User: The target is subunit 2 of the NADH dehydrogenase [ubiquinone] 1 alpha subcomplex from Echinostomatoidea, and the binder is a nanobody. What site does it sit on?

Target: MSTTMASLAKFGPKVKELRILLSPSAVSSKGTREFLTKHYATLKRENPQLKFMIREAQGTSPKVYTRYEYGKEAMISLVDNSAEEVLEKIKDLSRC

Starting nanobody: QVQLVESGGGSVQAGGSLRLSCAASGSTSSIEEMGWFRQAPGKEREGVAALFIKVGSTYYADSVKGRFTVSLDNAKNTVYLQMNSLKPEDTALYYCAAIAFVPIAPGEKELKIYWGQGTQVTVSA

Folding the sequences together gives this model.
Amino acid sequence: MSTTMASLAKFGPKVKELRILLSPSAVSSKGTREFLTKHYATLKRENPQLKFMIREAQGTSPKVYTRYEYGKEAMISLVDNSAEEVLEKIKDLSRC
Amino acid sequence: QVQLVESGGGSVQAGGSLRLSCAASGSTSSIEEMGWFRQAPGKEREGVAALFIKVGSTYYADSVKGRFTVSLDNAKNTVYLQMNSLKPEDTALYYCAAIAFVPIAPGEKELKIYWGQGTQVTVSA
């Protein structure tokens, strides 16, 4: 399957790290697992210097942490989001 | 942990063809995507084509779609870029890239990108 080049999200230099936490099995993380499978290699390709971390743990709700300069962090819940809703939240983060 | 070696660059007249190769070695089982970037003089490095190893799907930049084809020889851990109908604006240093997971703690991994040294492609009018 071929895909056209589309910029998923370009993060500015003040964003140092994205960390995505999810359950490997819970339904509430299904969309997040699908998002990662489908899109995260593309996100890394578009943002080679952004540290991109994935943590799986049983019992955790899915979420994304964004770390900025000076140790600032933000968190967004991904509970029950579809893969496309997760993508839109990631796009919103990149616009900040 | 992943080493990439490109080959196949060179000079060709517009309308011609070249085939680039990139052999991967090291921790190749962790690779999620292999592909090609290019950087022309005075421009930023841009993605050209990629193959998503696990699902077999491909990606192409609009500027090369229909002219370039990426493929994989799994037995050799080698990705190819077939470049047809070459134009002078395709002149660039072409880099192989691999995107792979690196475990950093139990249950935790980082997605890293690895680069080859680059191979020059020059297309004369």
């Amino acid at each position: 399957m071929s895909t056209t080049m589309a910029s998923l999200a370009k993060f500015g230099p003040k964003v140092k790290e994205l960390r995505i936490l999810l359950s490997p099995s819970a339904v509430s993380s299904k969309g997040t697992r699908e998002f990662l499978t489908k899109h995260y290699a593309t996100l890394k390709r578009e943002n080679p210097q952004l540290k991109f971390m994935i943590r799986e743990a049983q019992g955790t709700s899915p979420k994304v942490y964004t770390r900025y300069e000076y140790g600032k962090e933000a968190m967004i819940s991904l509970v029950d989001n579809s893969a496309e809703e997760v993508l839109e939240k990631i796009k919103d983060l990149s616009r900040c | 942990q992943v080493q990439l070696v490109e080959s196949g660059g060179g000079s060709v007249q517009a309308g011609g063809s070249l085939r680039l190769s990139c052999a991967a070695s090291g921790s190749t089982s962790s690779i999620e995507e292999m592909g090609w970037f290019r950087q022309a003089p005075g421009k930023e490095r841009e993605g050209v084509a990629a193959l998503f190893i696990k699902v077999g799907s491909t990606y192409y930049a609009d500027s090369v779609k229909g002219r370039f084809t990426v493929s994989l020889d799994n037995a050799k851990n080698t990705v190819y870029l077939q470049m047809n109908s070459l134009k002078p604006e395709d002149t660039a240093l072409y880099y192989c890239a691999a995107i792979a997971f690196v475990p950093i703690a139990p249950g935790e991994k980082e997605l890293k990108i690895y680069w080859g040294q680059g191979t020059q492609v020059t297309v004369s009018a």

Advisor: The site spans a target helix, L36 to R45, a strand, K51 to E56, and also R19 and the N-terminal loop. The nanobody's CDR3 runs along the strand, joined to it by backbone hydrogen bonds. Numbering is sequential along each chain, with no antibody scheme. Structures and binding changes alike come from computer prediction, not laboratory measurement.

User: What does F101L/E110K, or rather the pair F101->L/E110->K, do in the nanobody's CDR3?

Advisor: Predicted binding is far weaker than at the start. F101 lies against target I54, and E110 against target K51 and M53, but the variant cannot be placed reliably. Leucine offers less surface and lysine may repel K51, though their effects cannot be separated here.

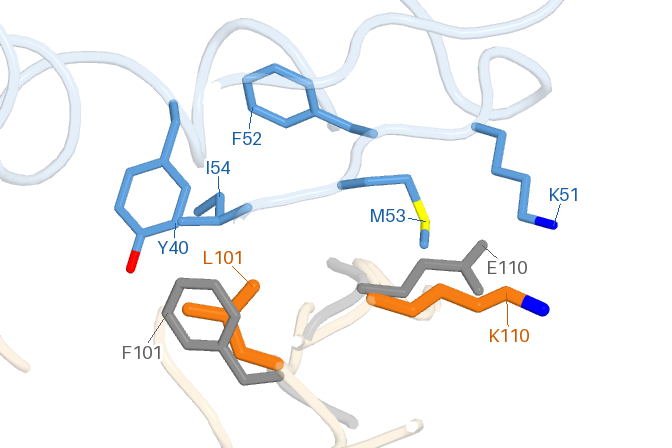
F101->L/E110->K is overlaid on the earlier pose near target K51, M53 and I54, with old side chains gray, new ones orange and target residues blue. Here and below, any dashes link polar atoms that lie close in one sampled model; a bond that most other predictions lack is treated as absent in the text.

User: And E32->R/A50->S, in CDR1 and CDR2?

Advisor: Predicted affinity falls sharply. E32 has no stable partner and A50 only grazes target R45. The variant's position is uncertain, and such sparse contacts do not explain the drop.

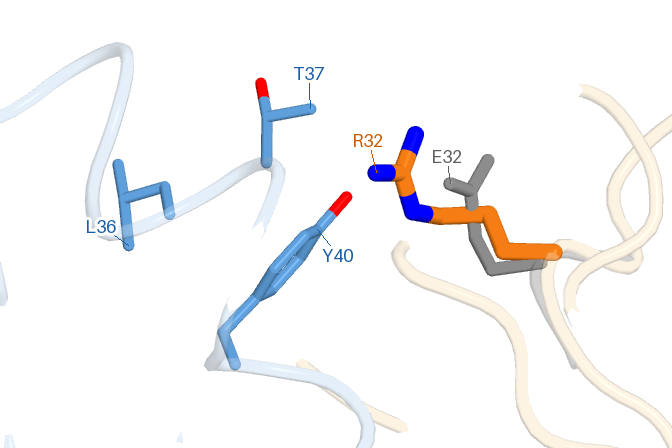
E32->R is laid onto the earlier pose beside target L36, T37 and Y40.

User: How does T58->S/I113->D fare?

Advisor: It is computed to be highly unfavorable. T58 in CDR2 makes no lasting contact, while I113 in CDR3 rests on target K44 and P48. With no dependable model of the new complex, the cause stays open.

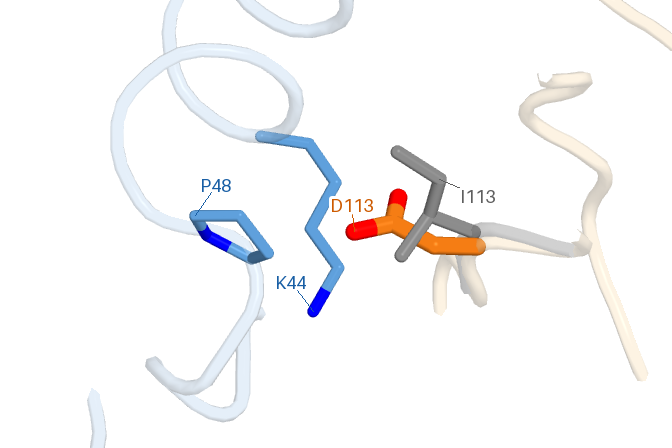
I113->D is superimposed on the earlier pose by target K44 and P48.

User: What about E32->D/Y59->F?

Advisor: This variant is predicted to bind much more weakly, and it has no clear placement. Y59 in CDR2 lies against target M5 and R45, whereas E32 holds nothing steadily. Losing the tyrosine hydroxyl may matter, but this step does not isolate it.

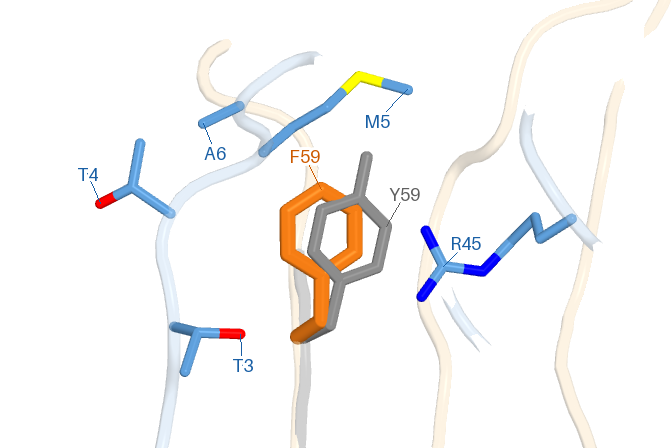
Y59->F is shown on the earlier pose near target M5 and R45.

User: What comes of A50->S/G107->Y?

Advisor: Predicted binding is again far weaker, with no trustworthy pose. A50 brushes target R45, and G107 in CDR3 shares a backbone hydrogen bond with target E56. Glycine may allow a loop shape that tyrosine resists, although the serine could also be responsible.

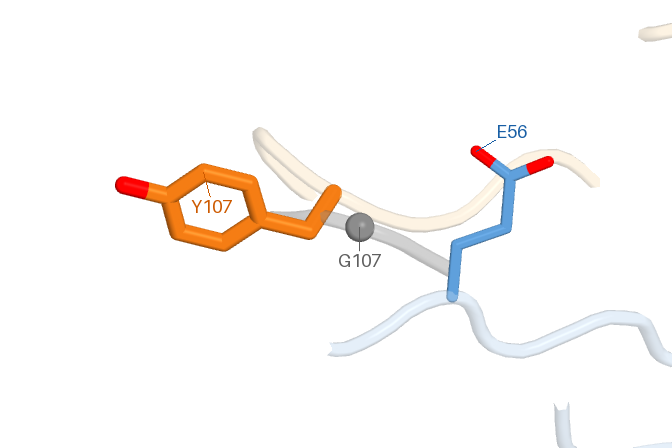
G107->Y is placed on the earlier pose next to target E56.

User: And Y59->K/L111->W?

Advisor: Predicted affinity falls steeply, leaving the new contacts uncertain. L111 in CDR3 nestles among target Y40, K44 and F52, and hydrogen-bonds to that phenylalanine's backbone. Tryptophan may be too bulky there, or replacing Y59 with lysine may put an unwelcome positive charge by target R45.

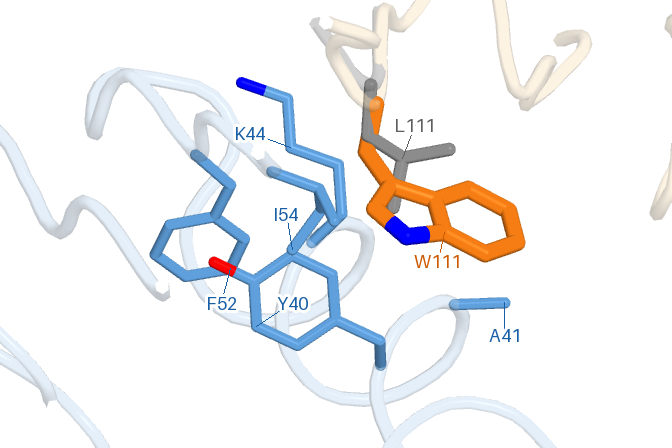
L111->W is shown among target Y40, K44 and F52.

User: What about Y59->E/L111->Y at the same positions?

Advisor: The pair is computed to be strongly unfavorable, and no convincing complex emerges. Either substitution could contribute. Every variant lacking Y59 fares badly, which suggests that its fit against target M5 and R45 is valuable.

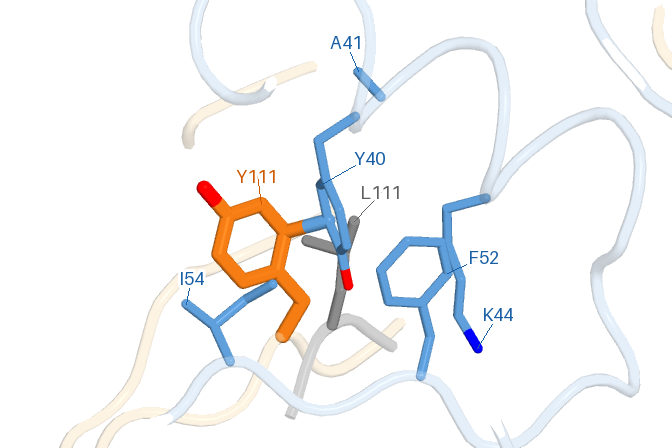
L111->Y appears with target Y40, A41, K44 and F52.

User: What happens with E32->M/I53->V?

Advisor: Predicted binding is stronger, so this becomes the best design so far. Where glutamate has no regular contact, M32 lightly touches target L36, T37 and A41. Position 53 in CDR2 has no steady partner either way. Elsewhere, binder Y59 meets target T3, and binder D62 hydrogen-bonds to target T4. A flexible, uncharged side chain plausibly suits this helix surface, but the credit belongs to the pair.

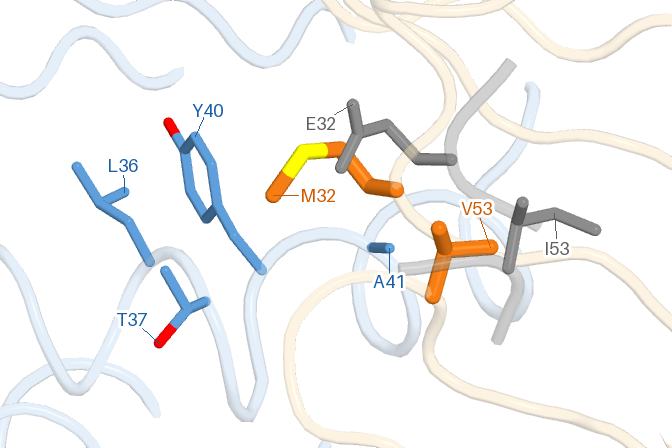
E32->M/I53->V is shown with target L36, T37 and A41.

User: Building on that, what does I99->V/K109->Y do in CDR3?

Advisor: Predicted affinity falls, and neither substitution is kept. Valine retains isoleucine's contacts with target A41, K44 and R45. Y109 keeps the backbone bond to target I54 but loses lysine's packing against it. Binder E33 gains a hydrogen bond to target T42 and Y59 meets target M5, while D62 loses target T4 and F101 leaves target Y40. The smaller valine may fill its space less well, though that is not isolated.

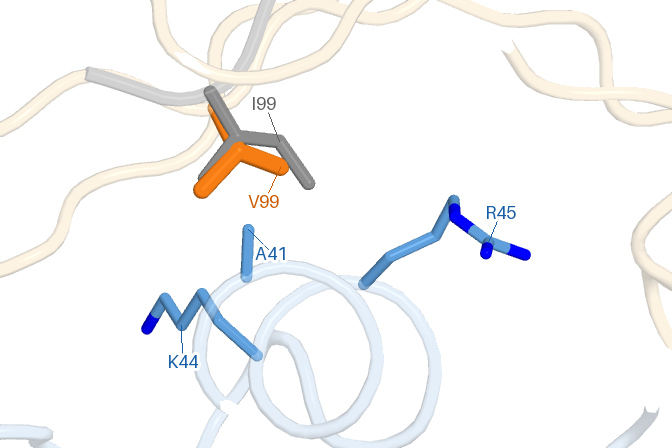
I99->V is drawn against target A41, K44 and R45.

User: And F101->L/K109->Y?

Advisor: Predicted binding is probably weaker, so the best design so far stands. F101 sits against target Y40 and I54, which leucine hardly reaches. Y109 again keeps only the backbone bond to I54, and binder K65 gains a hydrogen bond to the backbone of target S2. Thinner packing around I54 may be the cost.

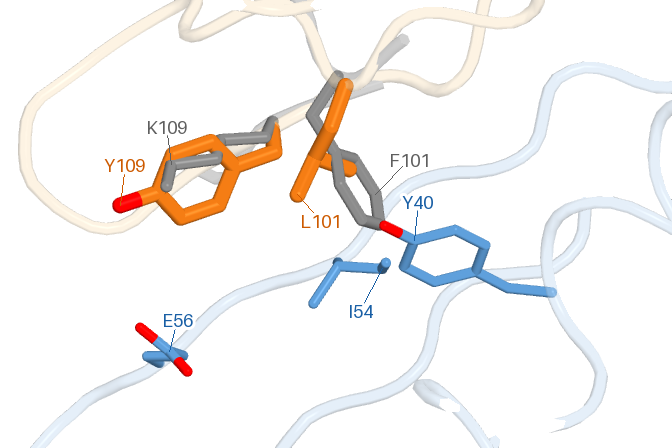
F101->L/K109->Y is shown near target Y40, I54 and E56.

User: What does S57->T/I113->D give?

Advisor: It is predicted to bind more tightly, and both substitutions carry forward. Position 57 in CDR2 has no stable contact before or after, and D113 gives up isoleucine's packing on target K44 and P48. Binder Y59 gains target M5, while binder Y60 and D62 lose hydrogen bonds to target T3 and T4. These contacts do not explain the gain. I113->D also appears in an unfavorable step, so its partner substitution or the surrounding design seems to matter.

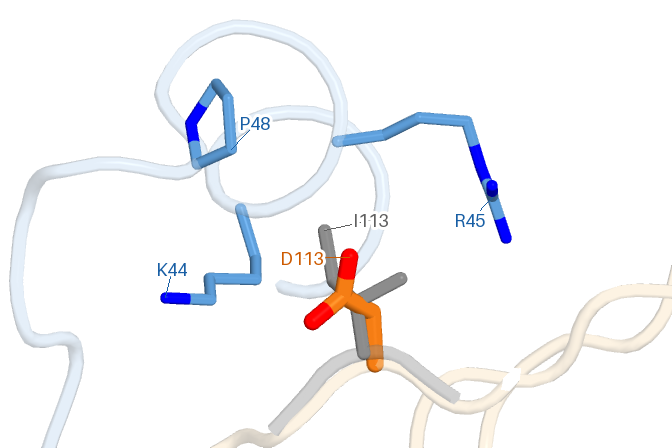
I113->D is shown beside target K44, R45 and P48.

User: How about M32->F/F101->Y?

Advisor: Predicted affinity falls a long way, and the variant finds no reliable position. In the best design so far, M32 leans on target T37, and F101 on target Y40 and I54. A rigid ring at 32 may fit the helix poorly, though the added hydroxyl at 101 could contribute.

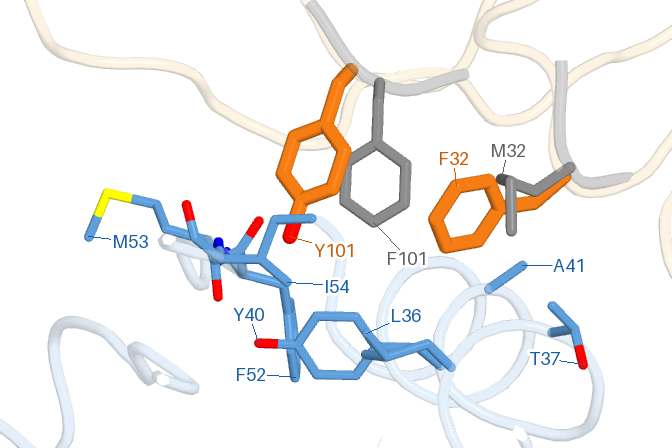
M32->F/F101->Y is overlaid on the earlier pose near target T37, Y40 and I54.

User: What follows from F52->N/K109->Y on the nanobody?

Advisor: Predicted affinity rises, making this the best design so far. Binder F52 in CDR2 lies against target M5 and K38, whereas asparagine hydrogen-bonds to the backbone of target T37 and K38. Y109, like the lysine, now both packs and bonds with target I54. Binder E33 gains a hydrogen bond to target T42, and E33 and A50 settle against target R45, while binder I104 and E110 lose target M53 and K51, respectively. Since K109->Y brings no gain in its earlier pairings, asparagine's polar fit is the likelier cause, but that is an inference.

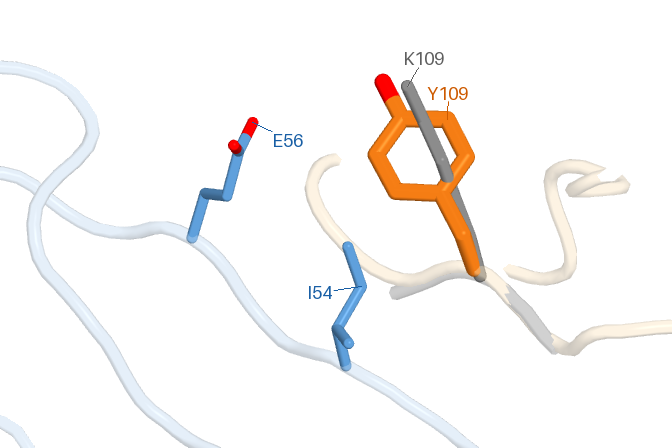
K109->Y is drawn with target I54 and E56.

User: From there, what about F101->Y/Y109->W?

Advisor: Predicted binding is about the same, and the pair is not adopted. Y101 touches target I54 but no longer Y40. W109 keeps the packing and backbone bond with I54 and reaches target E56, while binder I104 regains target M53. Gains and losses may cancel.

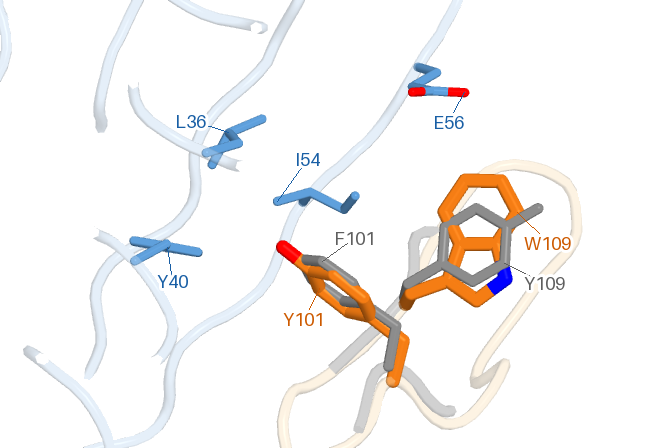
F101->Y/Y109->W appears near target Y40, I54 and E56.

User: And F101->Y/L111->Y?

Advisor: Predicted affinity is essentially unchanged, so the best design so far stays. Y101 loses steady contact with target Y40 and I54. Y111 keeps the backbone bond to target F52 and the packing on Y40 and K44, trading packing on F52 for A41 and I54. Its ring may cover what position 101 vacates. This tolerance points toward Y59->E as the trouble in the earlier pairing, though the background differs.

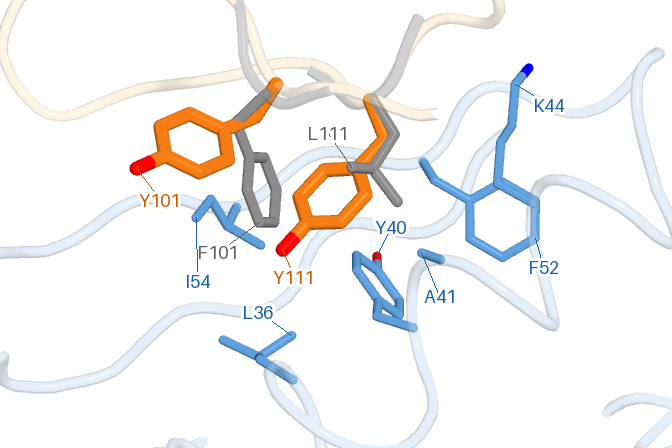
F101->Y/L111->Y is shown among target Y40, A41, K44, F52 and I54.

User: What does E33->M/L111->P do?

Advisor: It is computed to be very unfavorable, with no credible bound arrangement. Methionine cannot reproduce E33's salt bridge to target R45 or its hydrogen bond to target T42. Proline lacks an amide hydrogen and may disrupt L111's backbone pairing with target F52. Either could suffice.

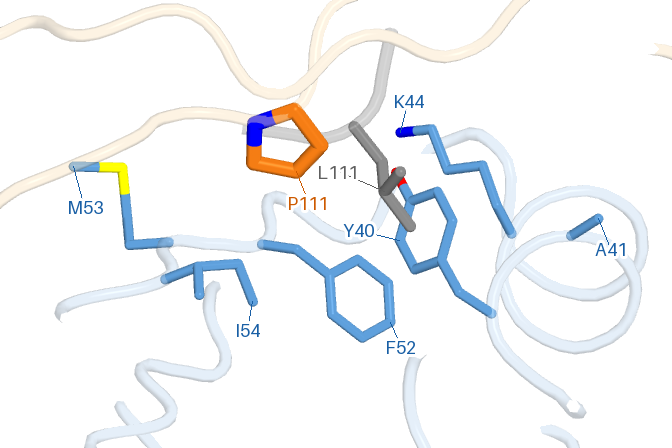
L111->P is drawn with target Y40, K44 and F52.

User: Which design is best overall?

Advisor: The one carrying E32->M/F52->N/I53->V/S57->T/K109->Y/I113->D. It is predicted to bind far more tightly than the start, with a confidently modelled interface.

Final nanobody: QVQLVESGGGSVQAGGSLRLSCAASGSTSSIMEMGWFRQAPGKEREGVAALNVKVGTTYYADSVKGRFTVSLDNAKNTVYLQMNSLKPEDTALYYCAAIAFVPIAPGEYELKDYWGQGTQVTVSA

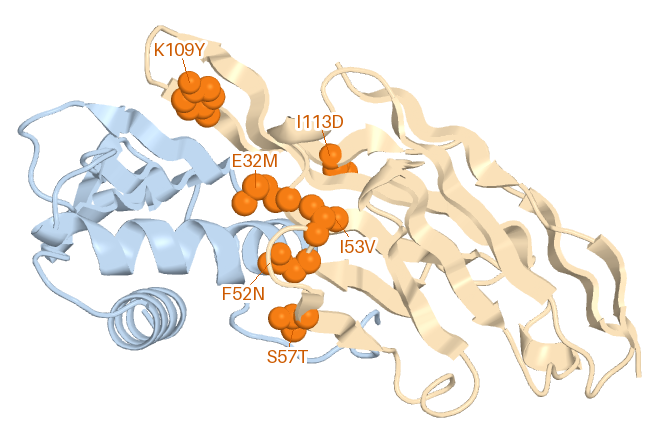
The whole final complex shows the target in pale blue and the binder in pale orange, with side chains that differ from the start as orange spheres.

User: What does this target want from a binder?

Advisor: Along the strand, the predictions favor backbone pairing of binder G107, Y109 and L111 with target E56, I54 and F52, beside an acidic E108 that bridges to target R19 and R55. They favor substantial hydrophobic or aromatic side chains at binder 99, 101 and 111, covering target Y40, A41, K44 and I54. Tyrosine can be tolerated at 101 and 111, and tryptophan at 109.

On the helix, they favor an acidic binder E33 against target R45, with binder F37 and a small A50 alongside. Binder Y59 hydrogen-bonds to target T42, a flexible M32 rests on target T37, and a polar N52 reaches the helix backbone.

They disfavor variants that replace binder Y59, G107 or E33, shrink 99 or 101, or put serine at 50, lysine at 110, arginine or phenylalanine at 32, or proline or tryptophan at 111. Every substitution comes paired with another, so these preferences for single positions remain inferences.